Mutations in a nanobody designed against an archaeal YhbY family RNA-binding protein

Target, the YhbY family protein: MLPVLRSRAMLLEPAVRIGKNGLTPAVIREIDALLDKRKLVKIKLLKSSMETAEKQQLITAAAKETGALLVQSAGMTFALYREAPGPRPK

Starting nanobody, numbered sequentially along the chain: QVQLQESGGGLVQPGGSLRLSCAASGSILDPYTMGWYRQAPGKQREPVAISRSIRRTKYAEPVKGRFTISRDNAQNKVYLQMNSLKPEDTAVYYCWLFQQLTLSQSWGQGTQVTVSS

The two are predicted to dock like this:
């Protein structure tokens, strides 16, 4: 599953950009809504001087707050995946 | 393999309250979603409340404002606080877990909630 998702993520354009204010509640809601519609979402971090530890903390928090699987992290981008549950049983 | 155990069901008068608990054990892989479904006699099982994360929750319309789902990720537990209970809430309540990495669902055996005047 992950190798397929990573290949798909490489071809995506970023749908969300995170600026100097970081992972705000508004950004989390935007990511959450896009995951509901698209399942796989690429996010770009605009802070070019961000330290590796700071970047990883932000990515980890984004995945945790949205309940999404971290698929890929490359440079200043990362991709999250979240599947909807199957149809409810009869 | 995930195992779910519900508790907290019972008989309660209309307007009363109950708190359901569910403990998950086994091979649980992050990220996962937990929640509650219910099934009344002769009806299909339906979602009641789903917690995708501590802050991302969804409720069925008939229970909004009356039921509150909460989650203890450290103990892999989910709770359902049910207030202002009505006879229409009478059902078997099932704990449910969905894992993103495997796309798998797990179900508890259910706990009976009976709201009777």
């Amino acid at each position: 599953m992950l190798p397929v998702l990573r290949s798909r993520a490489m071809l995506l354009e970023p749908a969300v950009r995170i600026g100097k204010n970081g992972l705000t509640p508004a950004v989390i809601r935007e990511i959450d809504a896009l995951l509901d519609k698209r399942k796989l979402v690429k996010i770009k971090l605009l802070k070019s001087s961000m330290e590796t530890a700071e970047k990883q903390q932000l990515i980890t928090a984004a995945a945790k707050e949205t309940g999404a699987l971290l698929v890929q992290s490359a440079g200043m981008t990362f991709a999250l995946y979240r599947e909807a549950p199957g149809p409810r049983p009869k | 393999q995930v195992q779910l155990q519900e508790s907290g069901g019972g008989l309660v008068q209309p307007g009363g309250s109950l708190r359901l608990s569910c403990a998950a054990s086994g091979s649980i892989l992050d990220p996962y979603t937990m929640g509650w479904y219910r099934q009344a006699p002769g009806k299909q099982r339906e979602p009641v409340a789903i917690s995708r994360s501590i802050r991302r929750t969804k409720y069925a319309e008939p229970v909004k404002g009356r039921f509150t789902i909460s989650r203890d990720n450290a103990q892999n537990k989910v709770y359902l606080q049910m207030n202002s209970l009505k006879p229409e809430d009478t059902a078997v309540y099932y704990c449910w877990l969905f894992q993103q990495l495997t796309l798998s669902q797990s179900w508890g055996q259910g706990t009976q909630v009976t709201v009777s005047s």

All structures and binding effects described here are predicted by computation, and none has been measured.

1. Changing the nanobody's phenylalanine 98 to leucine, glutamine 100 to proline and leucine 101 to phenylalanine is predicted to impair binding. In the starting design, these CDR3 residues cover the target's Leu69, Arg82, Glu83 and Pro85, and Gln100 hydrogen bonds to the Glu83 backbone. The mutant has no reliable pose. Proline could not reproduce a glutamine side-chain bond, but the three effects cannot be separated.

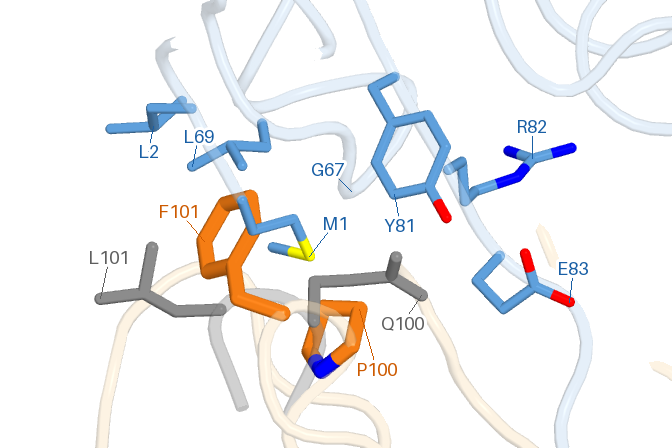
Leucine 101 to phenylalanine and glutamine 100 to proline, overlaid on the parent's pose near target Leu69, Arg82 and Glu83, with old side chains gray, new ones orange and target residues blue. Only one of the repeated predictions is pictured each time, with dashes for its possible hydrogen bonds; some don't hold up in repeat predictions, and the text doesn't count them.

2. With phenylalanine 98 changed to arginine, the nanobody is predicted to bind more weakly. The phenyl ring lies against the target's Glu83 and Pro85, while the arginine cannot be placed with confidence. Despite the nearby acid, this position may call for nonpolar packing rather than a positive charge.

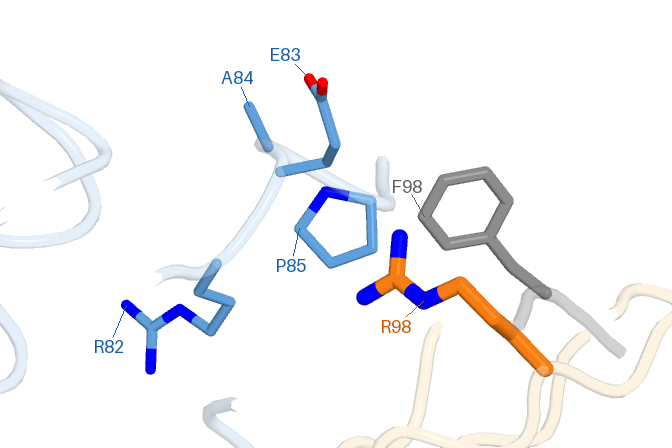
Phenylalanine 98 to arginine, beside target Arg82, Glu83 and Pro85.

3. Mutating arginine 55 to lysine in CDR2 leaves predicted binding about the same. Arg55 forms a salt bridge with Glu65 on a target helix, which lysine only grazes. New hydrogen bonds, from the nanobody's Arg45 and Gln105 to target Arg88 and Pro87 respectively, may compensate. The parent sequence keeps Arg55.

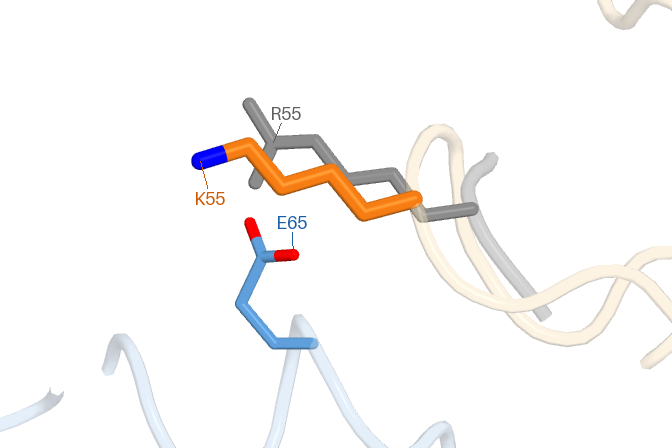
Arginine 55 to lysine, with target Glu65.

4. Proline 31 to threonine, in CDR1, is predicted to diminish binding. The proline ring rests on target Gly67, Ala68 and Leu69, where a loop runs into a strand. No dependable pose emerges with threonine, which is more polar and does not restrain the backbone as proline does; either difference could matter.

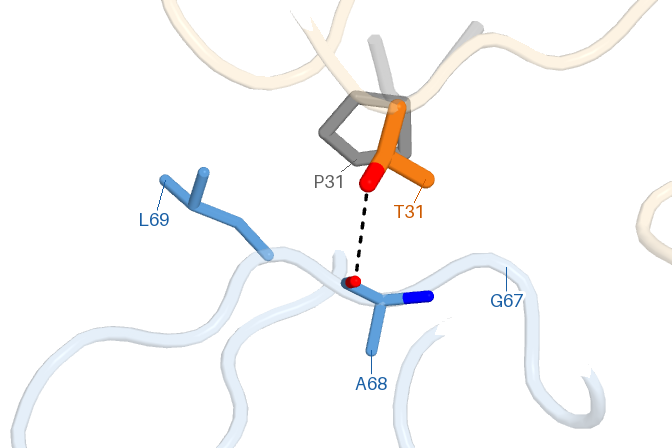
Proline 31 to threonine, next to target Gly67, Ala68 and Leu69.

5. A mutant combining proline 31 to glycine, arginine 52 to threonine and arginine 55 to asparagine is predicted to bind more weakly. It gives up the proline ring and the charges that pair CDR2's Arg52 with target Asp36 and Arg55 with target Glu65. Its placement is uncertain, and any of these losses could contribute.

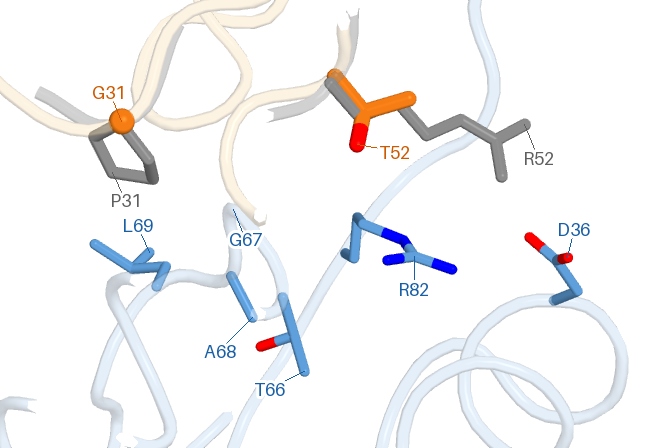
Arginine 52 to threonine and proline 31 to glycine, superimposed on the parent's pose near target Asp36, Gly67, Leu69 and Arg82.

6. Together, arginine 52 to serine, leucine 101 to tyrosine and leucine 103 to methionine are predicted to impair binding. In the parent sequence, Arg52 reaches target Asp36 and Arg82, Leu101 touches Leu69, and CDR3's Leu103 meets Met1 and Glu83. Serine is probably too short for arginine's role, though without a trustworthy pose the cause remains open.

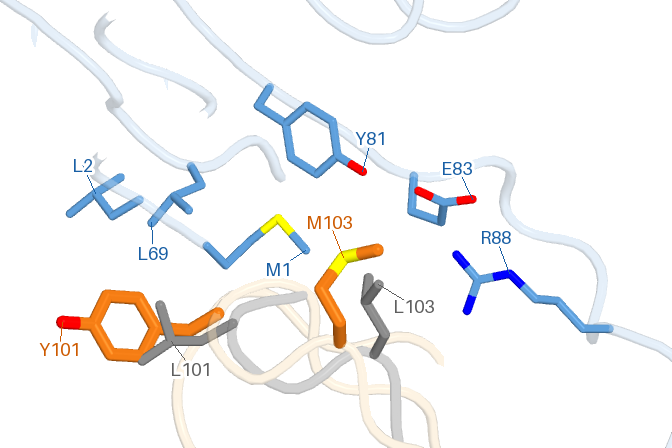
Leucine 103 to methionine and leucine 101 to tyrosine, near target Met1, Leu69, Tyr81 and Glu83.

7. On its own, phenylalanine 98 to leucine is predicted to improve binding. Leucine stays against target Glu83 and lets go of Pro85, which the nanobody's Ile50 now contacts. A smaller nonpolar side chain may let the surfaces settle together more comfortably. The predicted loss in mutant 1 therefore probably involves its other mutations. Leu98 enters the parent sequence.

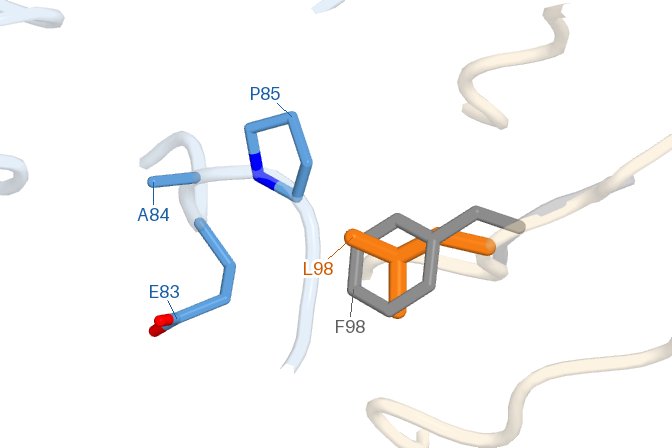
Phenylalanine 98 to leucine, beside target Glu83, Ala84 and Pro85.

8. Changing arginine 52 to glycine, arginine 55 to leucine and leucine 101 to isoleucine is predicted to diminish binding sharply. Neither replacement for arginine can form a salt bridge to target Asp36 or Glu65, and isoleucine reshapes a side chain that now touches Leu2 and Leu69. The complex is poorly defined. Stripping polar partners from the acidic helices is a plausible cause, but it is not isolated.

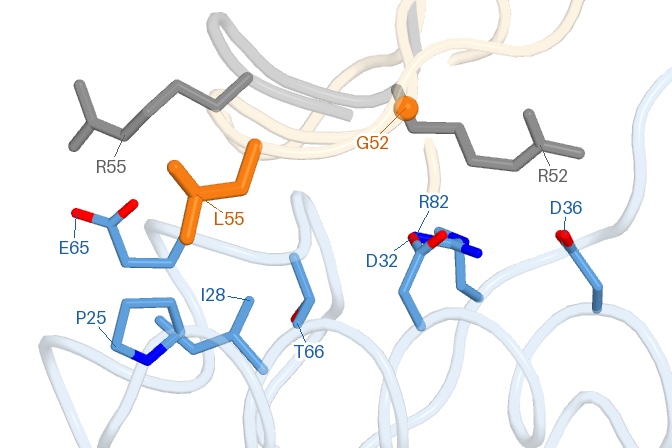
Arginine 52 to glycine and arginine 55 to leucine, with target Asp32, Asp36, Glu65 and Arg82.

9. The leucine 103 to valine mutant is predicted to bind more weakly. Leu103 spans the target's Met1 and Glu83. Valine is shorter and branches closer to the backbone, so it may not reach both, although the modelled complex is too uncertain to show this.

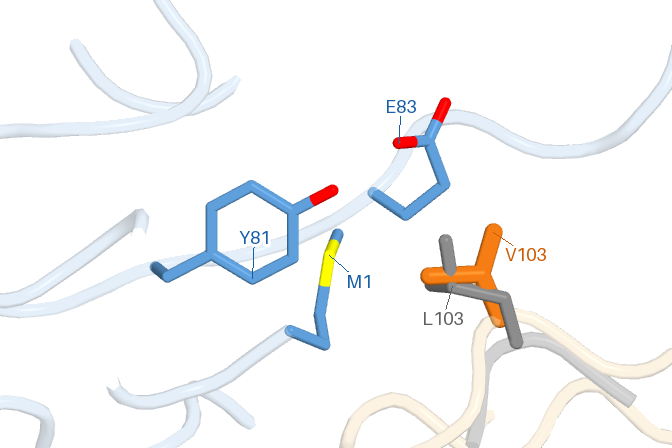
Leucine 103 to valine, near target Met1, Tyr81 and Glu83.

10. Replacing leucine 103 with methionine is predicted to impair binding. Methionine keeps the contact with target Met1 but trades Glu83 for Tyr81. Taken with the valine result, this suggests that nonpolar character is not enough and that leucine's shape suits the site.

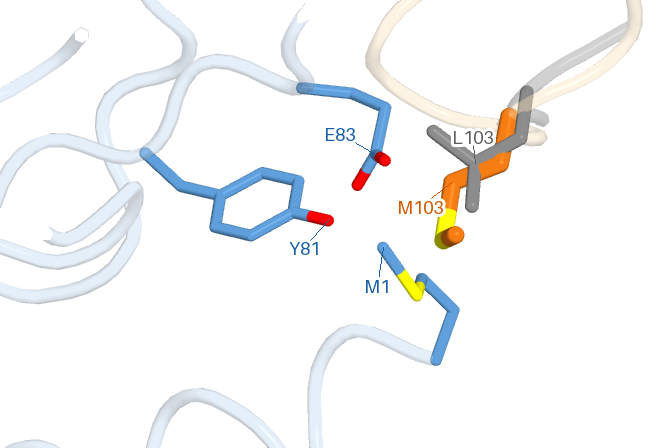
Leucine 103 to methionine, with target Met1, Tyr81 and Glu83.

11. Arginine 52 to tyrosine, arginine 56 to asparagine and leucine 101 to arginine are jointly predicted to boost binding. Tyr52 gives up the salt bridge to target Asp36 but lies against Arg82 and Pro85, removing a positive charge from beside Arg82. In CDR2, Asn56 hydrogen bonds to target Asp32, where Arg56 was only packing in the parent sequence, and Lys58 gains a salt bridge to the same acid. Arg101 merely brushes target Met1, Leu2 and Leu69, while the nanobody's Pro31 loses touch with Gly67. Less repulsion and better polar pairing may explain the gain, though no single mutation can be credited. All three are carried forward.

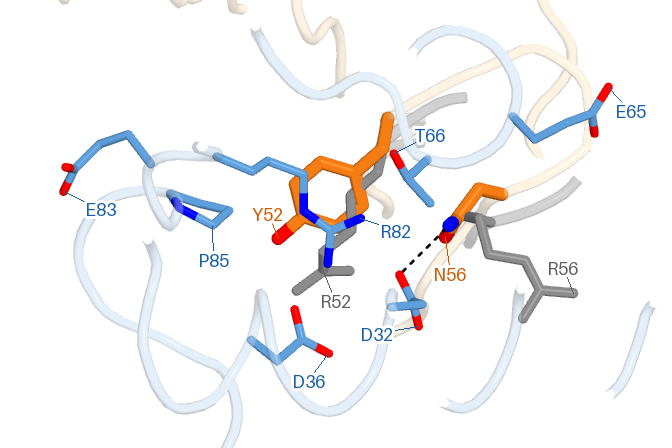
Arginine 52 to tyrosine and arginine 56 to asparagine, among target Asp32, Asp36, Arg82 and Pro85.

12. With isoleucine 50 changed to lysine, serine 53 to arginine and leucine 103 to glutamate, the nanobody is predicted to bind much more weakly. In CDR2, Lys50 hardly reaches target Pro85, and Arg53 moves serine's hydrogen bond from the Glu65 backbone to that of Lys64. Glu103 hydrogen bonds to target Tyr81 but sits near the like-charged Glu83. Meanwhile, Tyr52 loses Pro85, Leu98 shifts from Glu83 to Pro85, and Arg101 settles on Leu69. Repulsion and disturbed packing may outweigh the new contacts.

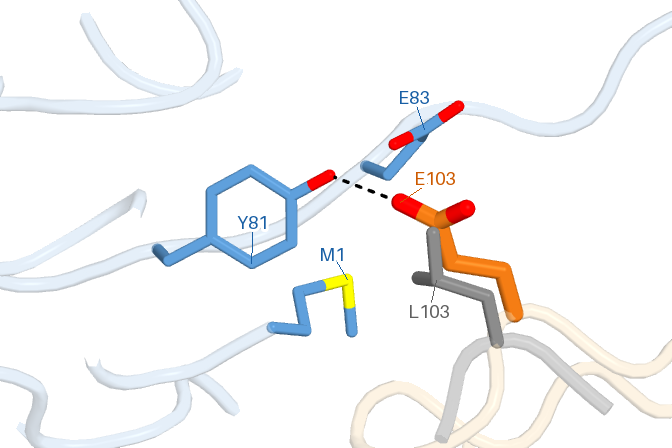
Leucine 103 to glutamate, near target Met1, Tyr81 and Glu83.

13. Serine 53 to asparagine is predicted to impair binding severely. Asparagine preserves the hydrogen bond to the backbone of target Glu65, and the framework residues Gln44 and Trp107 gain contacts with target Arg88 and Pro89. These contacts do not explain the loss. The larger side chain may simply fit less well against the end of the helix.

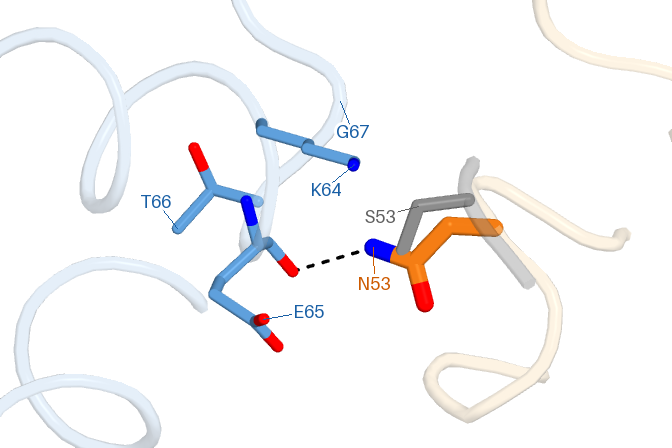
Serine 53 to asparagine, beside target Lys64, Glu65 and Gly67.

14. For glutamine 100 to histidine, the prediction is much weaker binding. Gln100 lies along target Arg82 and Glu83 and hydrogen bonds to the Glu83 backbone. Histidine can also form hydrogen bonds, but its rigid ring may not match the reach of glutamine's flexible amide. The mutant yields no convincing pose.

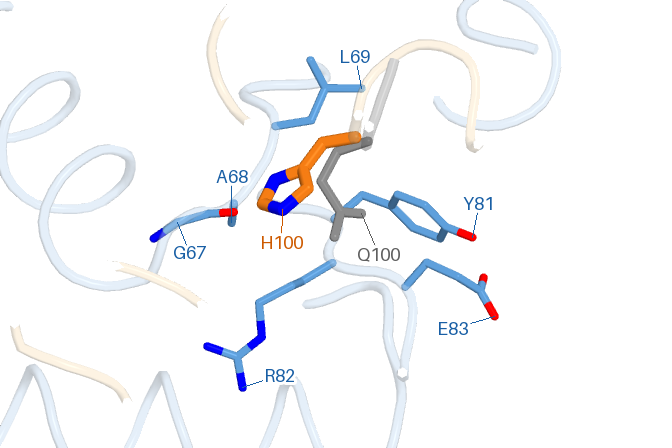
Glutamine 100 to histidine, laid over the parent's pose near target Leu69, Tyr81, Arg82 and Glu83.

15. Mutating lysine 58 to tyrosine is predicted to diminish binding greatly. In the parent sequence, Lys58 forms salt bridges with both Asp32 and Asp36, a turn apart on a target helix. The mutant's position is unresolved, but neutral tyrosine cannot balance these acids, suggesting that the charge is important.

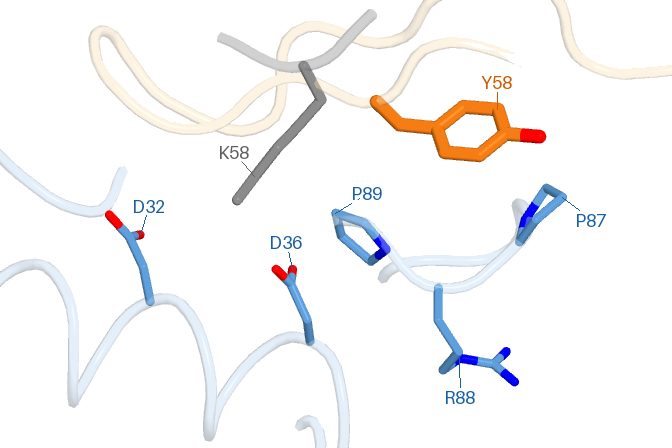
Lysine 58 to tyrosine, with target Asp32 and Asp36.

16. The serine 53 to leucine mutant is predicted to bind far more weakly. Leucine has no hydroxyl to offer the backbone of target Glu65, and no clear binding arrangement is found. Since asparagine also fares poorly while keeping the hydrogen bond, small size probably matters here.

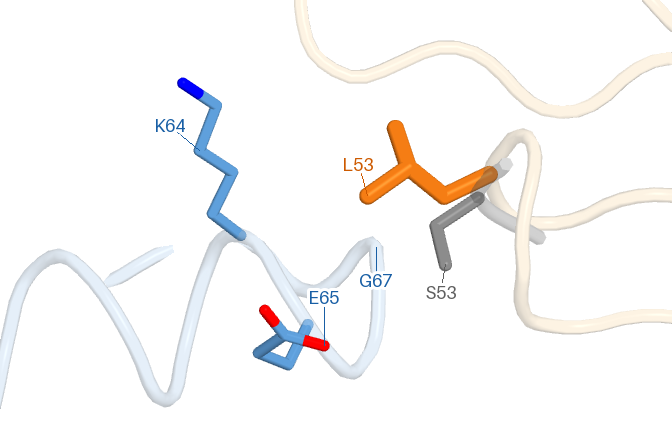
Serine 53 to leucine, near target Lys64, Glu65 and Gly67.

17. Exchanging leucine 98 for isoleucine is predicted to impair binding. Both isomers contact target Glu83, and the nanobody's Leu103 additionally touches Tyr81, so the contacts offer no clear reason. Branching next to the backbone may suit this position less well.

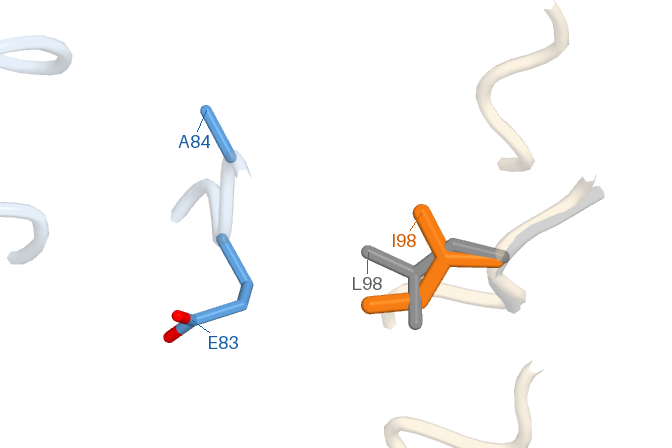
Leucine 98 to isoleucine, beside target Glu83 and Ala84.

18. With tyrosine 52 changed to histidine, the nanobody is predicted to bind more tightly. Histidine remains against target Arg82 but no longer touches Pro85, so added contact does not account for the gain. A compact, mostly neutral ring may fit better while still avoiding the repulsion of the original arginine. His52 joins the parent sequence.

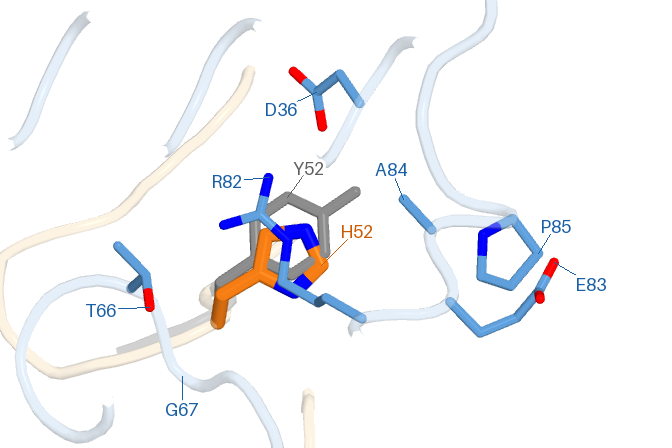
Tyrosine 52 to histidine, among target Asp36, Arg82, Glu83 and Pro85.

19. Glutamine 105 to asparagine, in CDR3, is predicted to have little effect on binding. Neither residue makes a lasting contact with the target, which is consistent with tolerance of a shorter amide. Gln105 stays.

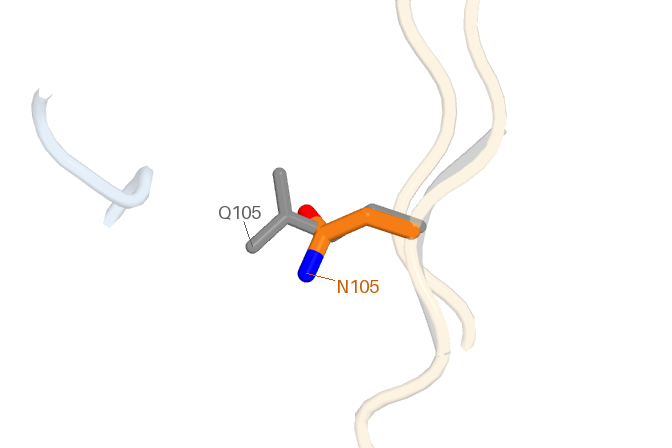
Glutamine 105 to asparagine, with no target residue near enough to be drawn.

The best design overall is mutant 18, which differs from the start by arginine 52 to histidine, arginine 56 to asparagine, phenylalanine 98 to leucine and leucine 101 to arginine. It is predicted to bind far more tightly than the starting nanobody, with moderate confidence in the modelled interface.

Final nanobody: QVQLQESGGGLVQPGGSLRLSCAASGSILDPYTMGWYRQAPGKQREPVAISHSIRNTKYAEPVKGRFTISRDNAQNKVYLQMNSLKPEDTAVYYCWLLQQRTLSQSWGQGTQVTVSS

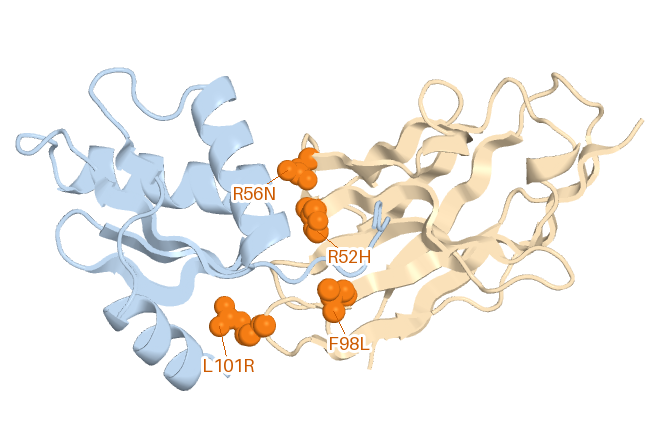
The whole final complex, with the target pale blue, the nanobody pale orange and side chains that differ from the start as orange spheres.

Along the target's acidic helices, the predictions favor precisely placed polar groups in CDR2. Lys58 supplies a positive charge to Asp32 and Asp36, and a small Ser53 hydrogen bonds to the Glu65 backbone. Asn56 bonds to Asp32, although its own contribution is untested. Arg55 pairs with Glu65, and lysine serves about equally well there. Against target Arg82, the favored residue at position 52 is a compact histidine ring.

Across the neighboring loops and strands, the predictions favor particular shapes: Pro31 on target Gly67 to Leu69, Leu98 on Glu83, Leu103 between Met1 and Glu83, and the flexible amide of Gln100 at the Glu83 backbone. Trp96 on target Pro85 and Arg101 on Leu69 complete the interface, but neither is tested alone.

The predictions argue against enlarging nanobody residue 53, removing the charge at 58, adding a charge at 98, or replacing Pro31 or Gln100. An acid at 103, beside target Glu83, is also suspect. Even conservative exchanges of the leucines at 98 and 103 are predicted to weaken binding, so fit appears to matter more to this target than added contacts.